# A minibinder against a Streptomyces AtuA-like ferredoxin-fold domain-containing protein

Target sequence: MYVPHGAVDHVAVLDDGRRISVPPAHDTAVLDEVPEPPLPEPLPPGPTRRGPLGLVAGARSGDKGGNANVGVWVRTDDAWRWLAHELTADRFRELIPESRGLKVTRHLLPDLRALNFVVEGILGAGVAARHRFDPQAKALGEWLRSRHLDLPEALL

Starting binder, 87 residues: MSEEERLKEMLRKSDGVVRDLRNAARPVSEDEYIPLEPRIGDIDVDISYVRYEEGKPKFVAELYDEDTDERFVLEVSADEAELRLKS

Predicted complex (target, then binder):
């Protein structure tokens, strides 16, 4: 059940320990009730060029308990319009073959123009066994950035 | 600007960070690292982990304002977002 304004109290915590409630930047409410944010309008079609994802996007990865998290972000609205529609969980599996057959869940962070992917089991005993419990799993993010795909020339 | 005014201004600028993290906390929370370094305006955001406090998951982000060279710690849970200066 979602409350229309499941109020989030924004609190400034001063050095002396005082706590000051601060209204959110929009009206009097923080929107919260949607489990998955809407996608942006897609980037209009245009010419593309093959190249590594890293020309357009930043990425980092880390791990906990046999799973990996892979964060992917862009810096402009147009890049976000492309990224959010292009880099689906299925596309992720195509770009990272070691994740094929694993559960990949994508989370949208539209105000940050970012995606988080949770790849279950990739660091566990059965898959990519050489990636033991490295808490940072930094290679996966760099590997994703190196994968080639068709990039909109407008973003280059 | 006073400490209070700096914190209020940063909270206003980071409202979208709070919204995104709150929406993400429920599906991915529980001792997970979320490795994101996005940017909002002139603010660098470094989202590095989720932790449990008092049985509630909290996202922790560092915000860096390049214009003022100030760093903040933002902690976001389902019902609260706290911001303080990082000393």
């Amino acid at each position: 059940m979602y409350v229309p304004h499941g109020a989030v109290d924004h609190v400034a915590v001063l050095d002396d320990g005082r706590r000051i409630s601060v209204p959110p930047a929009h009206d009097t409410a923080v929107l919260d009730e949607v489990p998955e944010p809407p996608l942006p309008e897609p980037l209009p079609p245009g010419p593309t060029r093959r190249g590594p994802l890293g020309l357009v996007a930043g990425a980092r990865s880390g791990d906990k308990g046999g799973n990996a998290n892979v964060g992917v972000w862009v810096r402009t609205d147009d890049a976000w319009r492309w990224l959010a529609h292009e880099l689906t969980a299925d596309r992720f599996r195509e770009l990272i073959p070691e994740s094929r057959g694993l559960k990949v869940t994508r989370h949208l962070l539209p105000d940050l123009r970012a995606l988080n992917f949770v790849v279950e089991g990739i660091l566990g005993a059965g898959v990519a066994a050489r990636h033991r419990f490295d808490p940072q799993a930094k290679a996966l993010g760099e590997w994703l950035r190196s994968r080639h795909l068709d990039l909109p020339e407008a973003l280059l | 600007m006073s400490e209070e005014e700096r914190l209020k201004e940063m909270l206003r600028k980071s409202d979208g960070v709070v919204r995104d993290l709150r929406n993400a906390a429920r599906p991915v929370s529980e001792d997970e690292y979320i490795p994101l370094e996005p940017r909002i305006g002139d603010i660098d955001v470094d989202i590095s982990y989720v932790r449990y406090e008092e049985g509630k998951p909290k996202f922790v982000a560092e915000l860096y304002d390049e214009d003022t060279d100030e760093r903040f710690v933002l902690e976001v849970s389902a019902d609260e977002a706290e911001l303080r200066l990082k000393s």

The site spans an exposed target strand from D9 to L14, a short helix at P110–L112, and a sheet surface bearing R60, N69, G71 and W73. The binder meets it with its first helix, a long loop and its fifth strand. All structures and binding effects here are inferred by computation, not observed in experiments. Each step is compared with the parent, the best design up to that point.

## 1. E80→G

E80→G, in the binder's fifth strand, leaves predicted binding about the same. The glutamate lies against target V11 and forms a salt bridge with target R19, but also sits near the negative target D9. Glycine only grazes this strand, so the lost attraction and relieved repulsion may cancel. The parent stays.

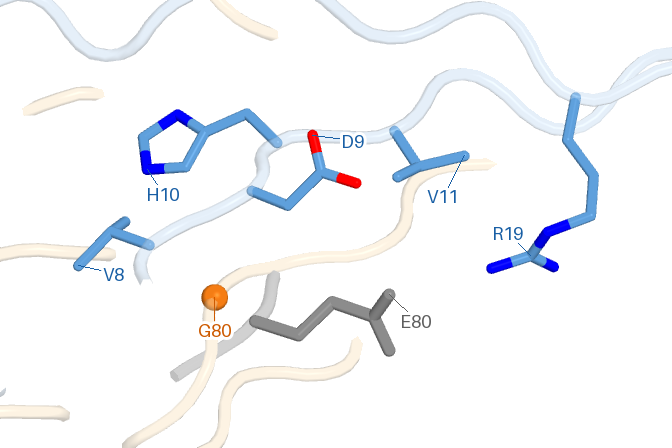
E80→G beside target V8, D9, H10, V11 and R19, with the old side chain gray, the new one orange and target residues blue. Each close-up shows one of several predicted models, with close polar atoms joined by dashes; a bond that most other predictions lack is treated as absent in the text.

## 2. G16→E

With G16→E in the first helix, the binder is predicted to bind more weakly, and the mutation is dropped. Glycine hardly reaches target D111, whereas glutamate presses against it, and binder P38 loses contact with target W73. Crowding one acid against another is a plausible cause.

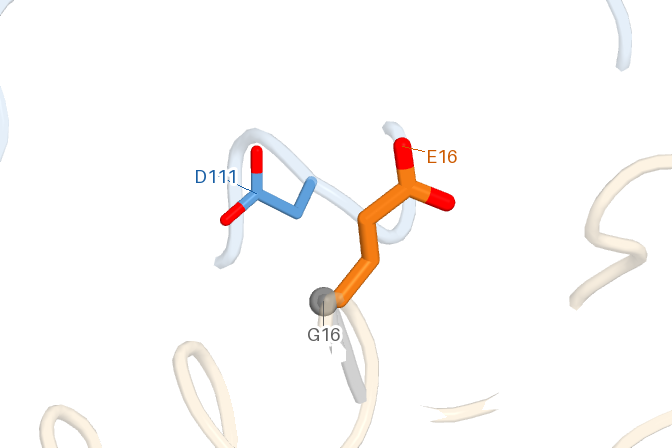
G16→E next to target D111.

## 3. L83→W

L83→W, in the fifth strand, is predicted to bind far more weakly. The backbone hydrogen bonds to target V11 and V13 survive and the indole reaches target H10, while binder E80 loses its contacts. Step 1 suggests those are dispensable, so the contacts explain little; the ring may simply be too bulky. Leucine stays.

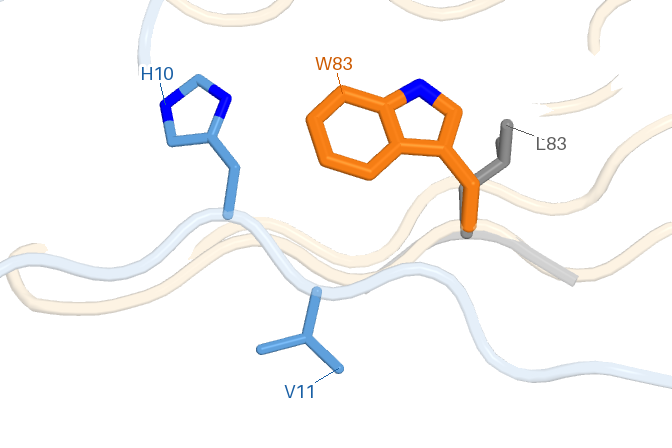
L83→W with target H10 and V11.

## 4. D20→L

The first-helix mutation D20→L gives a binder predicted to bind much more weakly, and is discarded. The aspartate nestles against target L109–L112 and hydrogen-bonds to the backbone of D111 and L112, despite D111's like charge. It probably caps that short helix by accepting bonds from its exposed amides. Leucine cannot do this, and the variant has no reliable placement on the target.

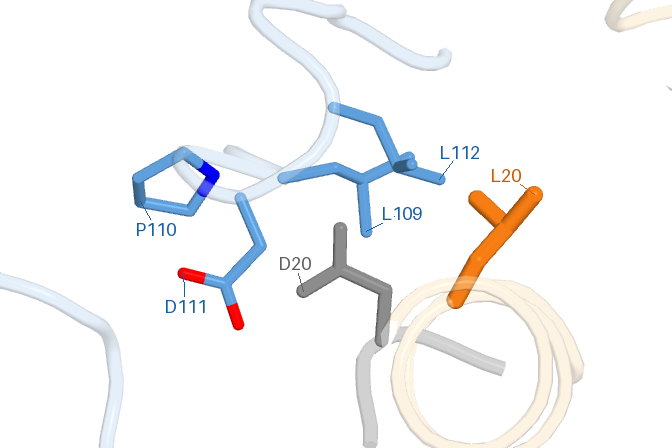
D20→L at target L109, P110, D111 and L112.

## 5. E3→L, L11→Y, D20→Y and D79→Y

Together, E3→L, L11→Y, D20→Y and D79→Y are predicted to make binding far weaker. In the first helix, Y11 gains a hydrogen bond to the backbone of target V11, but L3 loses the bond to target D15, and Y20 loses those to target D111 and L112. Binder Y79, just before the fifth strand, keeps its backbone pairing and reaches target P4. Step 4 makes position 20 a suspect, though this combination cannot assign blame. None is kept.

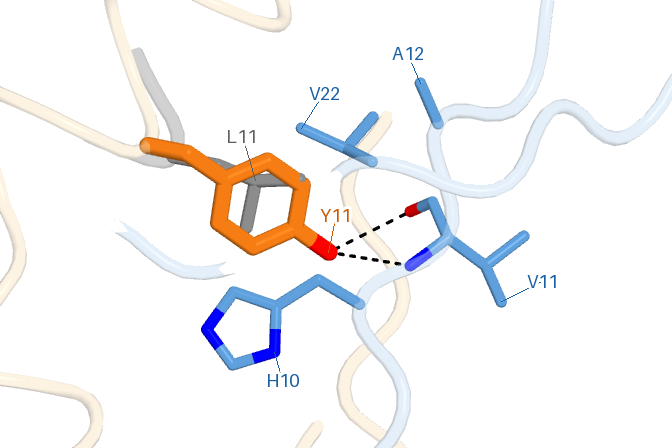
L11→Y among target H10, V11, A12 and V22.

## 6. D15→L, R22→I, E37→Y and P38→I

The variant combining D15→L, R22→I, E37→Y and P38→I is predicted to bind much more weakly. In the parent's helix, D15 only brushes target H10 and R22 rests on target V8. In its loop, E37 forms a salt bridge with target R60, and P38 fits against target W73 and L112. Losing the proline could loosen the loop, but the variant cannot be placed dependably and the mutations cannot be separated. The parent is retained.

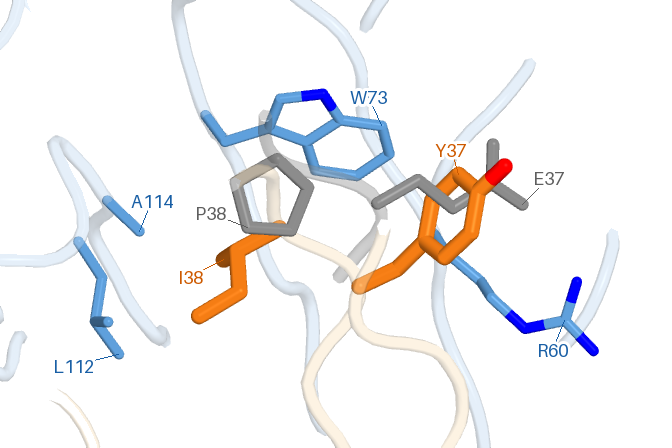
E37→Y and P38→I near target R60, W73, L112 and A114.

## 7. D20→Y

On its own, D20→Y is predicted to bind far more weakly and is rejected. No trustworthy complex emerges. The aromatic ring presumably cannot reproduce aspartate's compact hydrogen bonding to the backbone of target D111 and L112. This mutation alone could account for step 5.

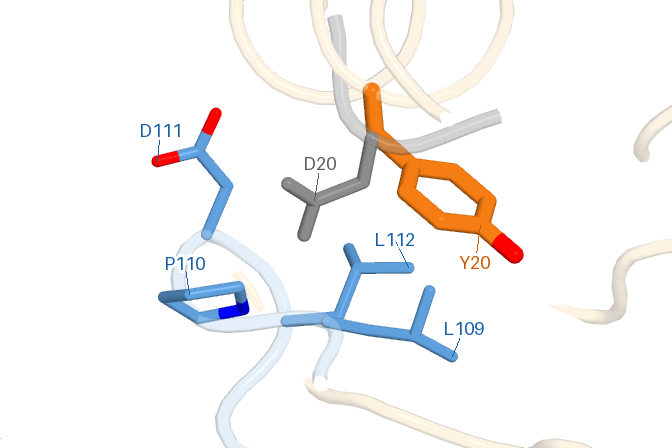
D20→Y at target L109, P110, D111 and L112.

## 8. E3→A, L11→F, L21→Q and Y33→F

With E3→A, L11→F, L21→Q and Y33→F, the design is predicted to bind much more weakly. The mutations remove the side chains that hydrogen-bond from binder E3 to the backbone of target D15, and from binder Y33 to target R60. They also enlarge L11, which lies on target H10, A12 and V22, and make L21 polar near target L109. The binding geometry becomes uncertain, no single cause is identifiable, and the parent stays.

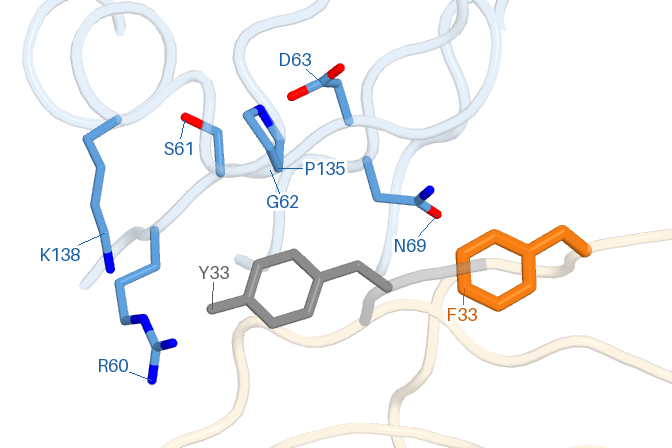
Y33→F, with the variant laid onto the parent's pose, near target R60, S61, G62, D63, N69, P135 and K138.

## 9. A81→G

A81→G, in the fifth strand, is predicted to bind more weakly. Its backbone hydrogen bonds to target D9 and V11 persist, and binder D31 even gains a salt bridge with target K64, so the contacts do not explain the decline. Glycine's flexibility may make the paired strand costlier to order. Alanine stays.

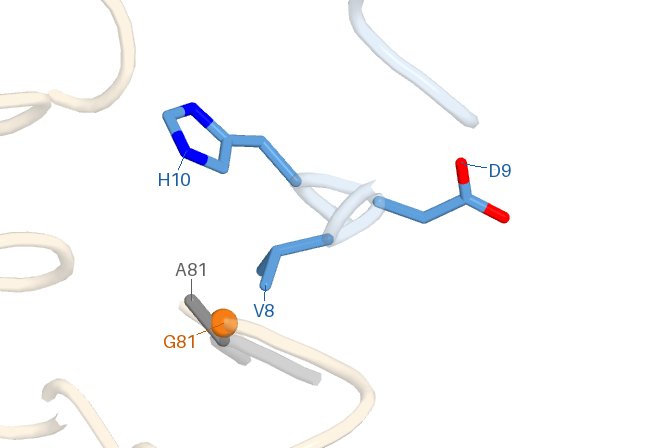
A81→G alongside target V8, D9 and H10.

## 10. P35→T

P35→T, in the long loop, is predicted to bind more tightly. Proline rests against target R60, S61, N69 and V70 but has no amide hydrogen to donate. Threonine stays against S61, hydrogen-bonds to R60 and makes a backbone-to-backbone bond with target G71. The likely benefit is that the loop can now pair with the target's strand. This becomes the parent.

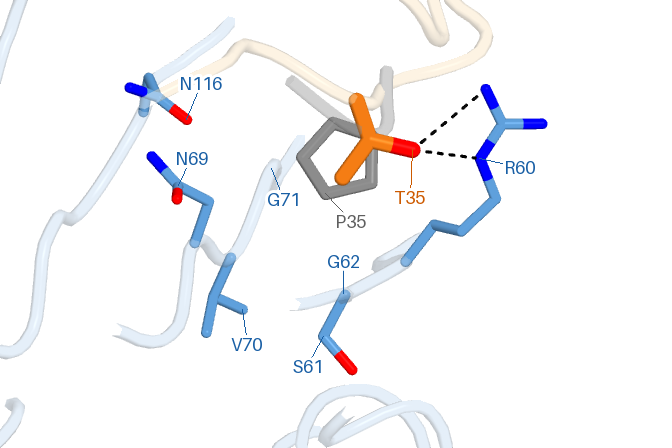
P35→T among target R60, S61, G62, N69, V70, G71 and N116.

## 11. E80→R

Reversing a charge with E80→R makes no appreciable difference to predicted binding. The salt bridge with target R19 becomes a like-charge approach, while the unfavorable proximity to target D9 disappears. With step 1, this suggests that the side chain contributes little on balance. Glutamate is retained.

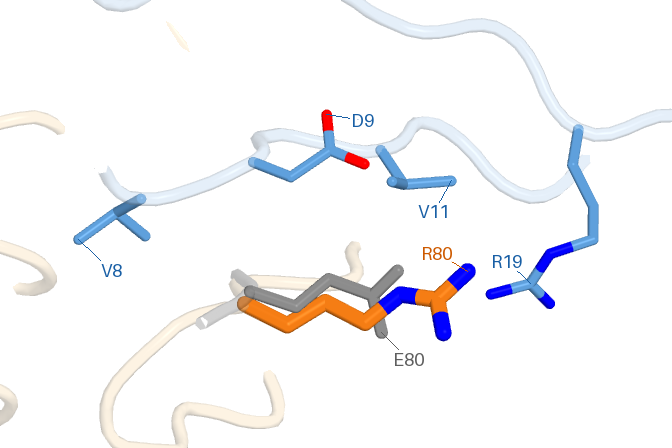
E80→R near target V8, D9, V11 and R19.

## 12. R39→P

The loop mutation R39→P is predicted to bind more weakly. Proline still touches target R75 and removes the like-charge pairing with it, but the backbone hydrogen bond to target R113 disappears. That loss, or proline's constraint on the loop, may outweigh both the charge relief and new contacts made by binder D15. Arginine stays.

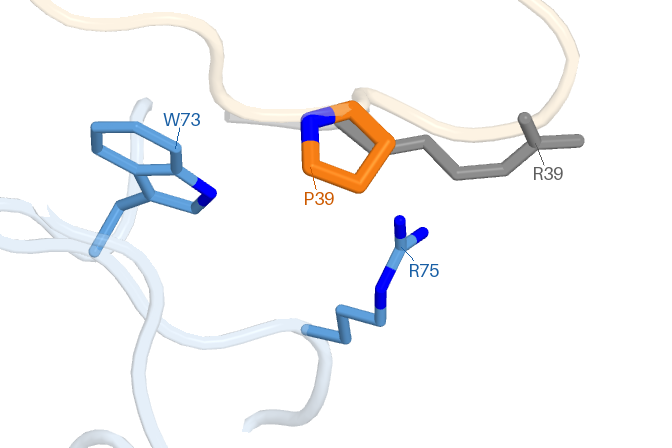
R39→P beside target W73 and R75.

## 13. P27→R

With P27→R, at the end of the first helix, the binder is predicted to bind more tightly. Proline touches target H107; arginine instead lies along target E36 and hydrogen-bonds to the backbone of target L108. Binder Y33 and L36 also gain backbone bonds, to target N116 and R60. A long, positive hydrogen-bond donor plausibly suits this acidic edge of the site. The mutation is carried forward.

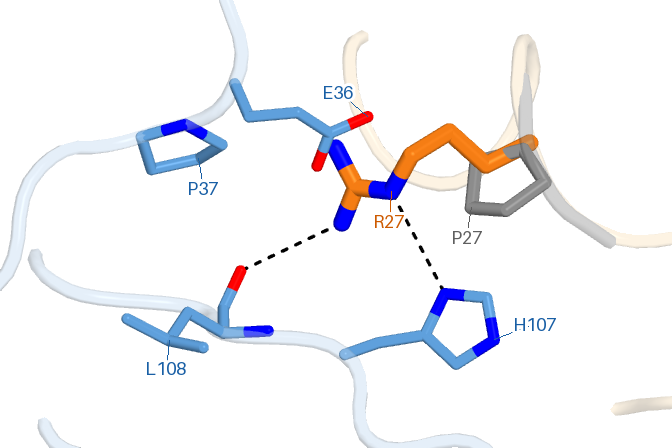
P27→R with target E36, P37, H107 and L108.

## 14. D79→E

Predicted binding is essentially unchanged by D79→E, just ahead of the fifth strand. The backbone bond to target D9 fades to a glancing contact, while binder R22 gains a salt bridge with that same residue, perhaps compensating. The parent stays.

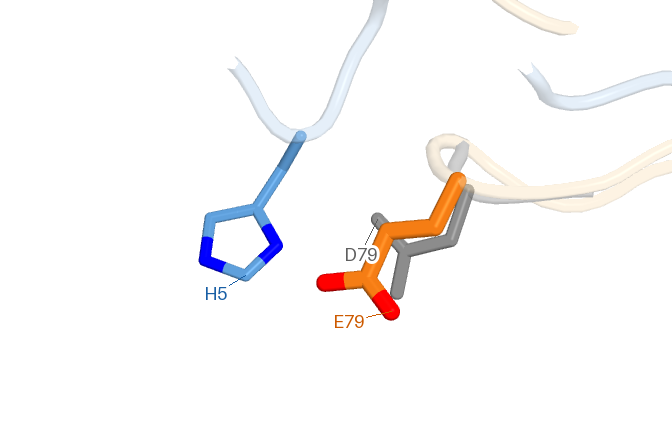
D79→E near target H5.

## 15. E37→R

E37→R, in the long loop, is predicted to bind about as tightly as the parent and is not adopted here. The salt bridge with target R60 turns into a like-charge contact, yet the side chain still lies on target W73 and the backbone bond to W73 holds. Those shared features seem to matter more than charge.

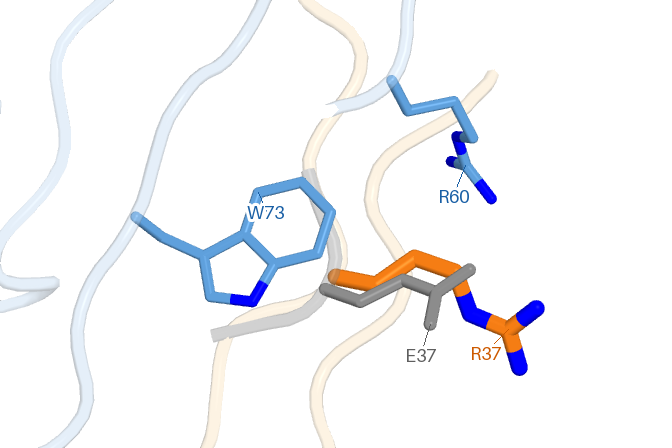
E37→R against target R60 and W73.

## 16. D31→G, Y33→A, E37→R and T68→S

The combination of D31→G, Y33→A, E37→R and T68→S is predicted to bind more tightly. Binder G31 gains a backbone hydrogen bond to target N67. A33 gives up tyrosine's contacts with target G62, D63 and N69, but keeps K64 and the backbone bond to N116. Binder T35 trades its hydrogen bond to target R60 for one to N69, R37 stays on target W73, and S68 has no consistent target contact.

Smaller residues may let the loop settle better against the sheet. E37→R alone was neutral and the others are not isolated, so the gain belongs to the set. All four enter the new parent.

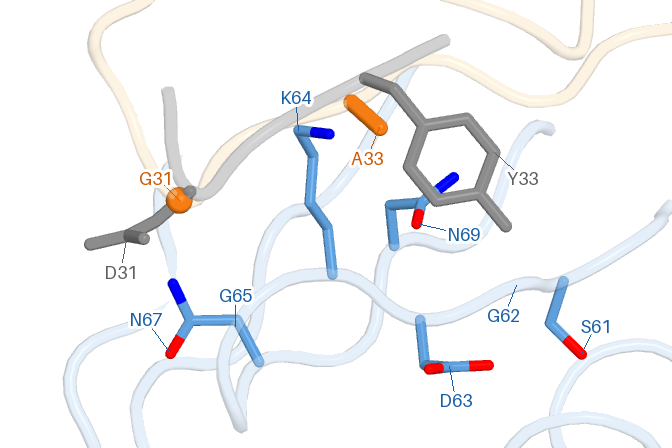
Y33→A and D31→G near target S61, G62, D63, K64, G65, N67 and N69.

## 17. D20→F

D20→F is predicted to bind far more weakly, leaving the parent in place. Phenylalanine offers no hydrogen-bond acceptor to the backbone of target D111 and L112, and no credible bound arrangement results. As with leucine and tyrosine, extra hydrophobic surface apparently cannot replace the aspartate's cap.

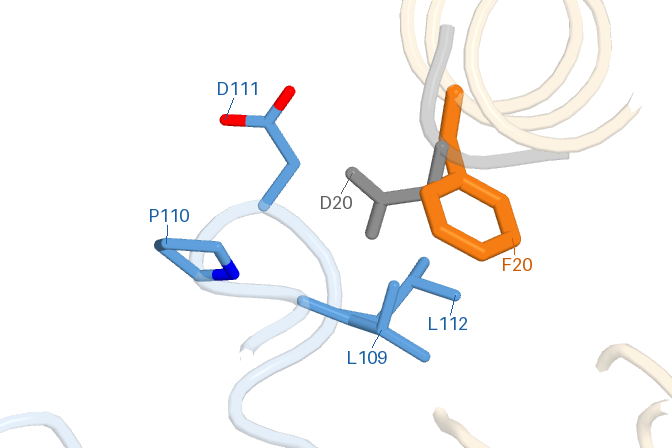
D20→F at target L109, P110, D111 and L112.

## 18. R37→S

R37→S leaves predicted binding much as it is. Serine replaces the like-charge approach to target R60 with a hydrogen bond, and keeps both the contact and the backbone bond with target W73. Acidic, basic and small polar residues thus all seem acceptable here. Arginine is retained.

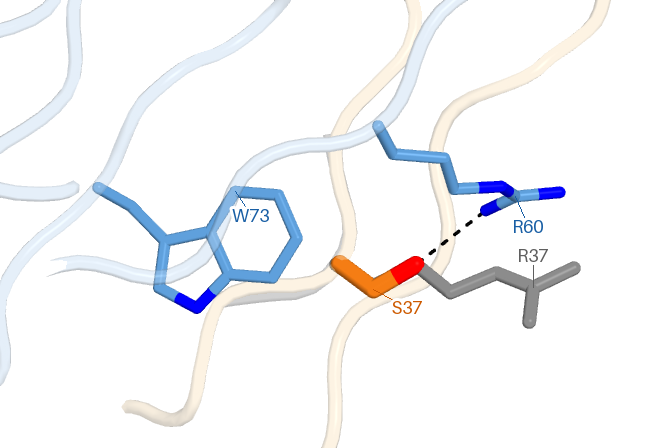
R37→S against target R60 and W73.

## The resulting design

The best design comes from step 16 and is predicted to bind far more tightly than the start, with a confidently modelled interface. It carries P27→R, D31→G, Y33→A, P35→T, E37→R and T68→S.

Final sequence: MSEEERLKEMLRKSDGVVRDLRNAARRVSEGEAITLRPRIGDIDVDISYVRYEEGKPKFVAELYDEDSDERFVLEVSADEAELRLKS

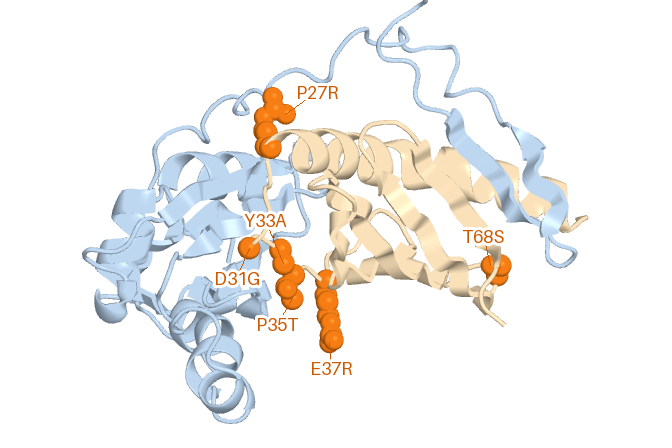
The whole final complex, with the target pale blue, the binder pale orange and side chains that differ from the start as orange spheres.

## What the target wants

The predictions favor aspartate at binder position 20, hydrogen-bonded to the backbone of target D111 and L112, and strongly disfavor leucine or aromatics there. Nearby, glycine at binder 16 does better than an acid facing target D111. Arginine is preferred to proline at binder 27, beside target E36, although its backbone partner shifts to target P35 in the final model.

In the loop, the predictions favor a backbone free to hydrogen-bond with the target's sheet. That means threonine at binder 35, paired with target G71, and avoiding proline at 35 or 39. Small residues at binder 31 and 33 are supported only as part of a combination. Binder L36, P38 and I40 cover the hydrophobic patch around target W73 and L112, though none was varied alone.

The fifth strand pairs with target D9, V11 and V13 through binder positions 81 and 83, where alanine is favored over glycine and leucine over tryptophan. Charge at binder 37 and 80 matters little. Across the site, the predictions favor well-placed hydrogen bonds to the target's backbone over added bulk.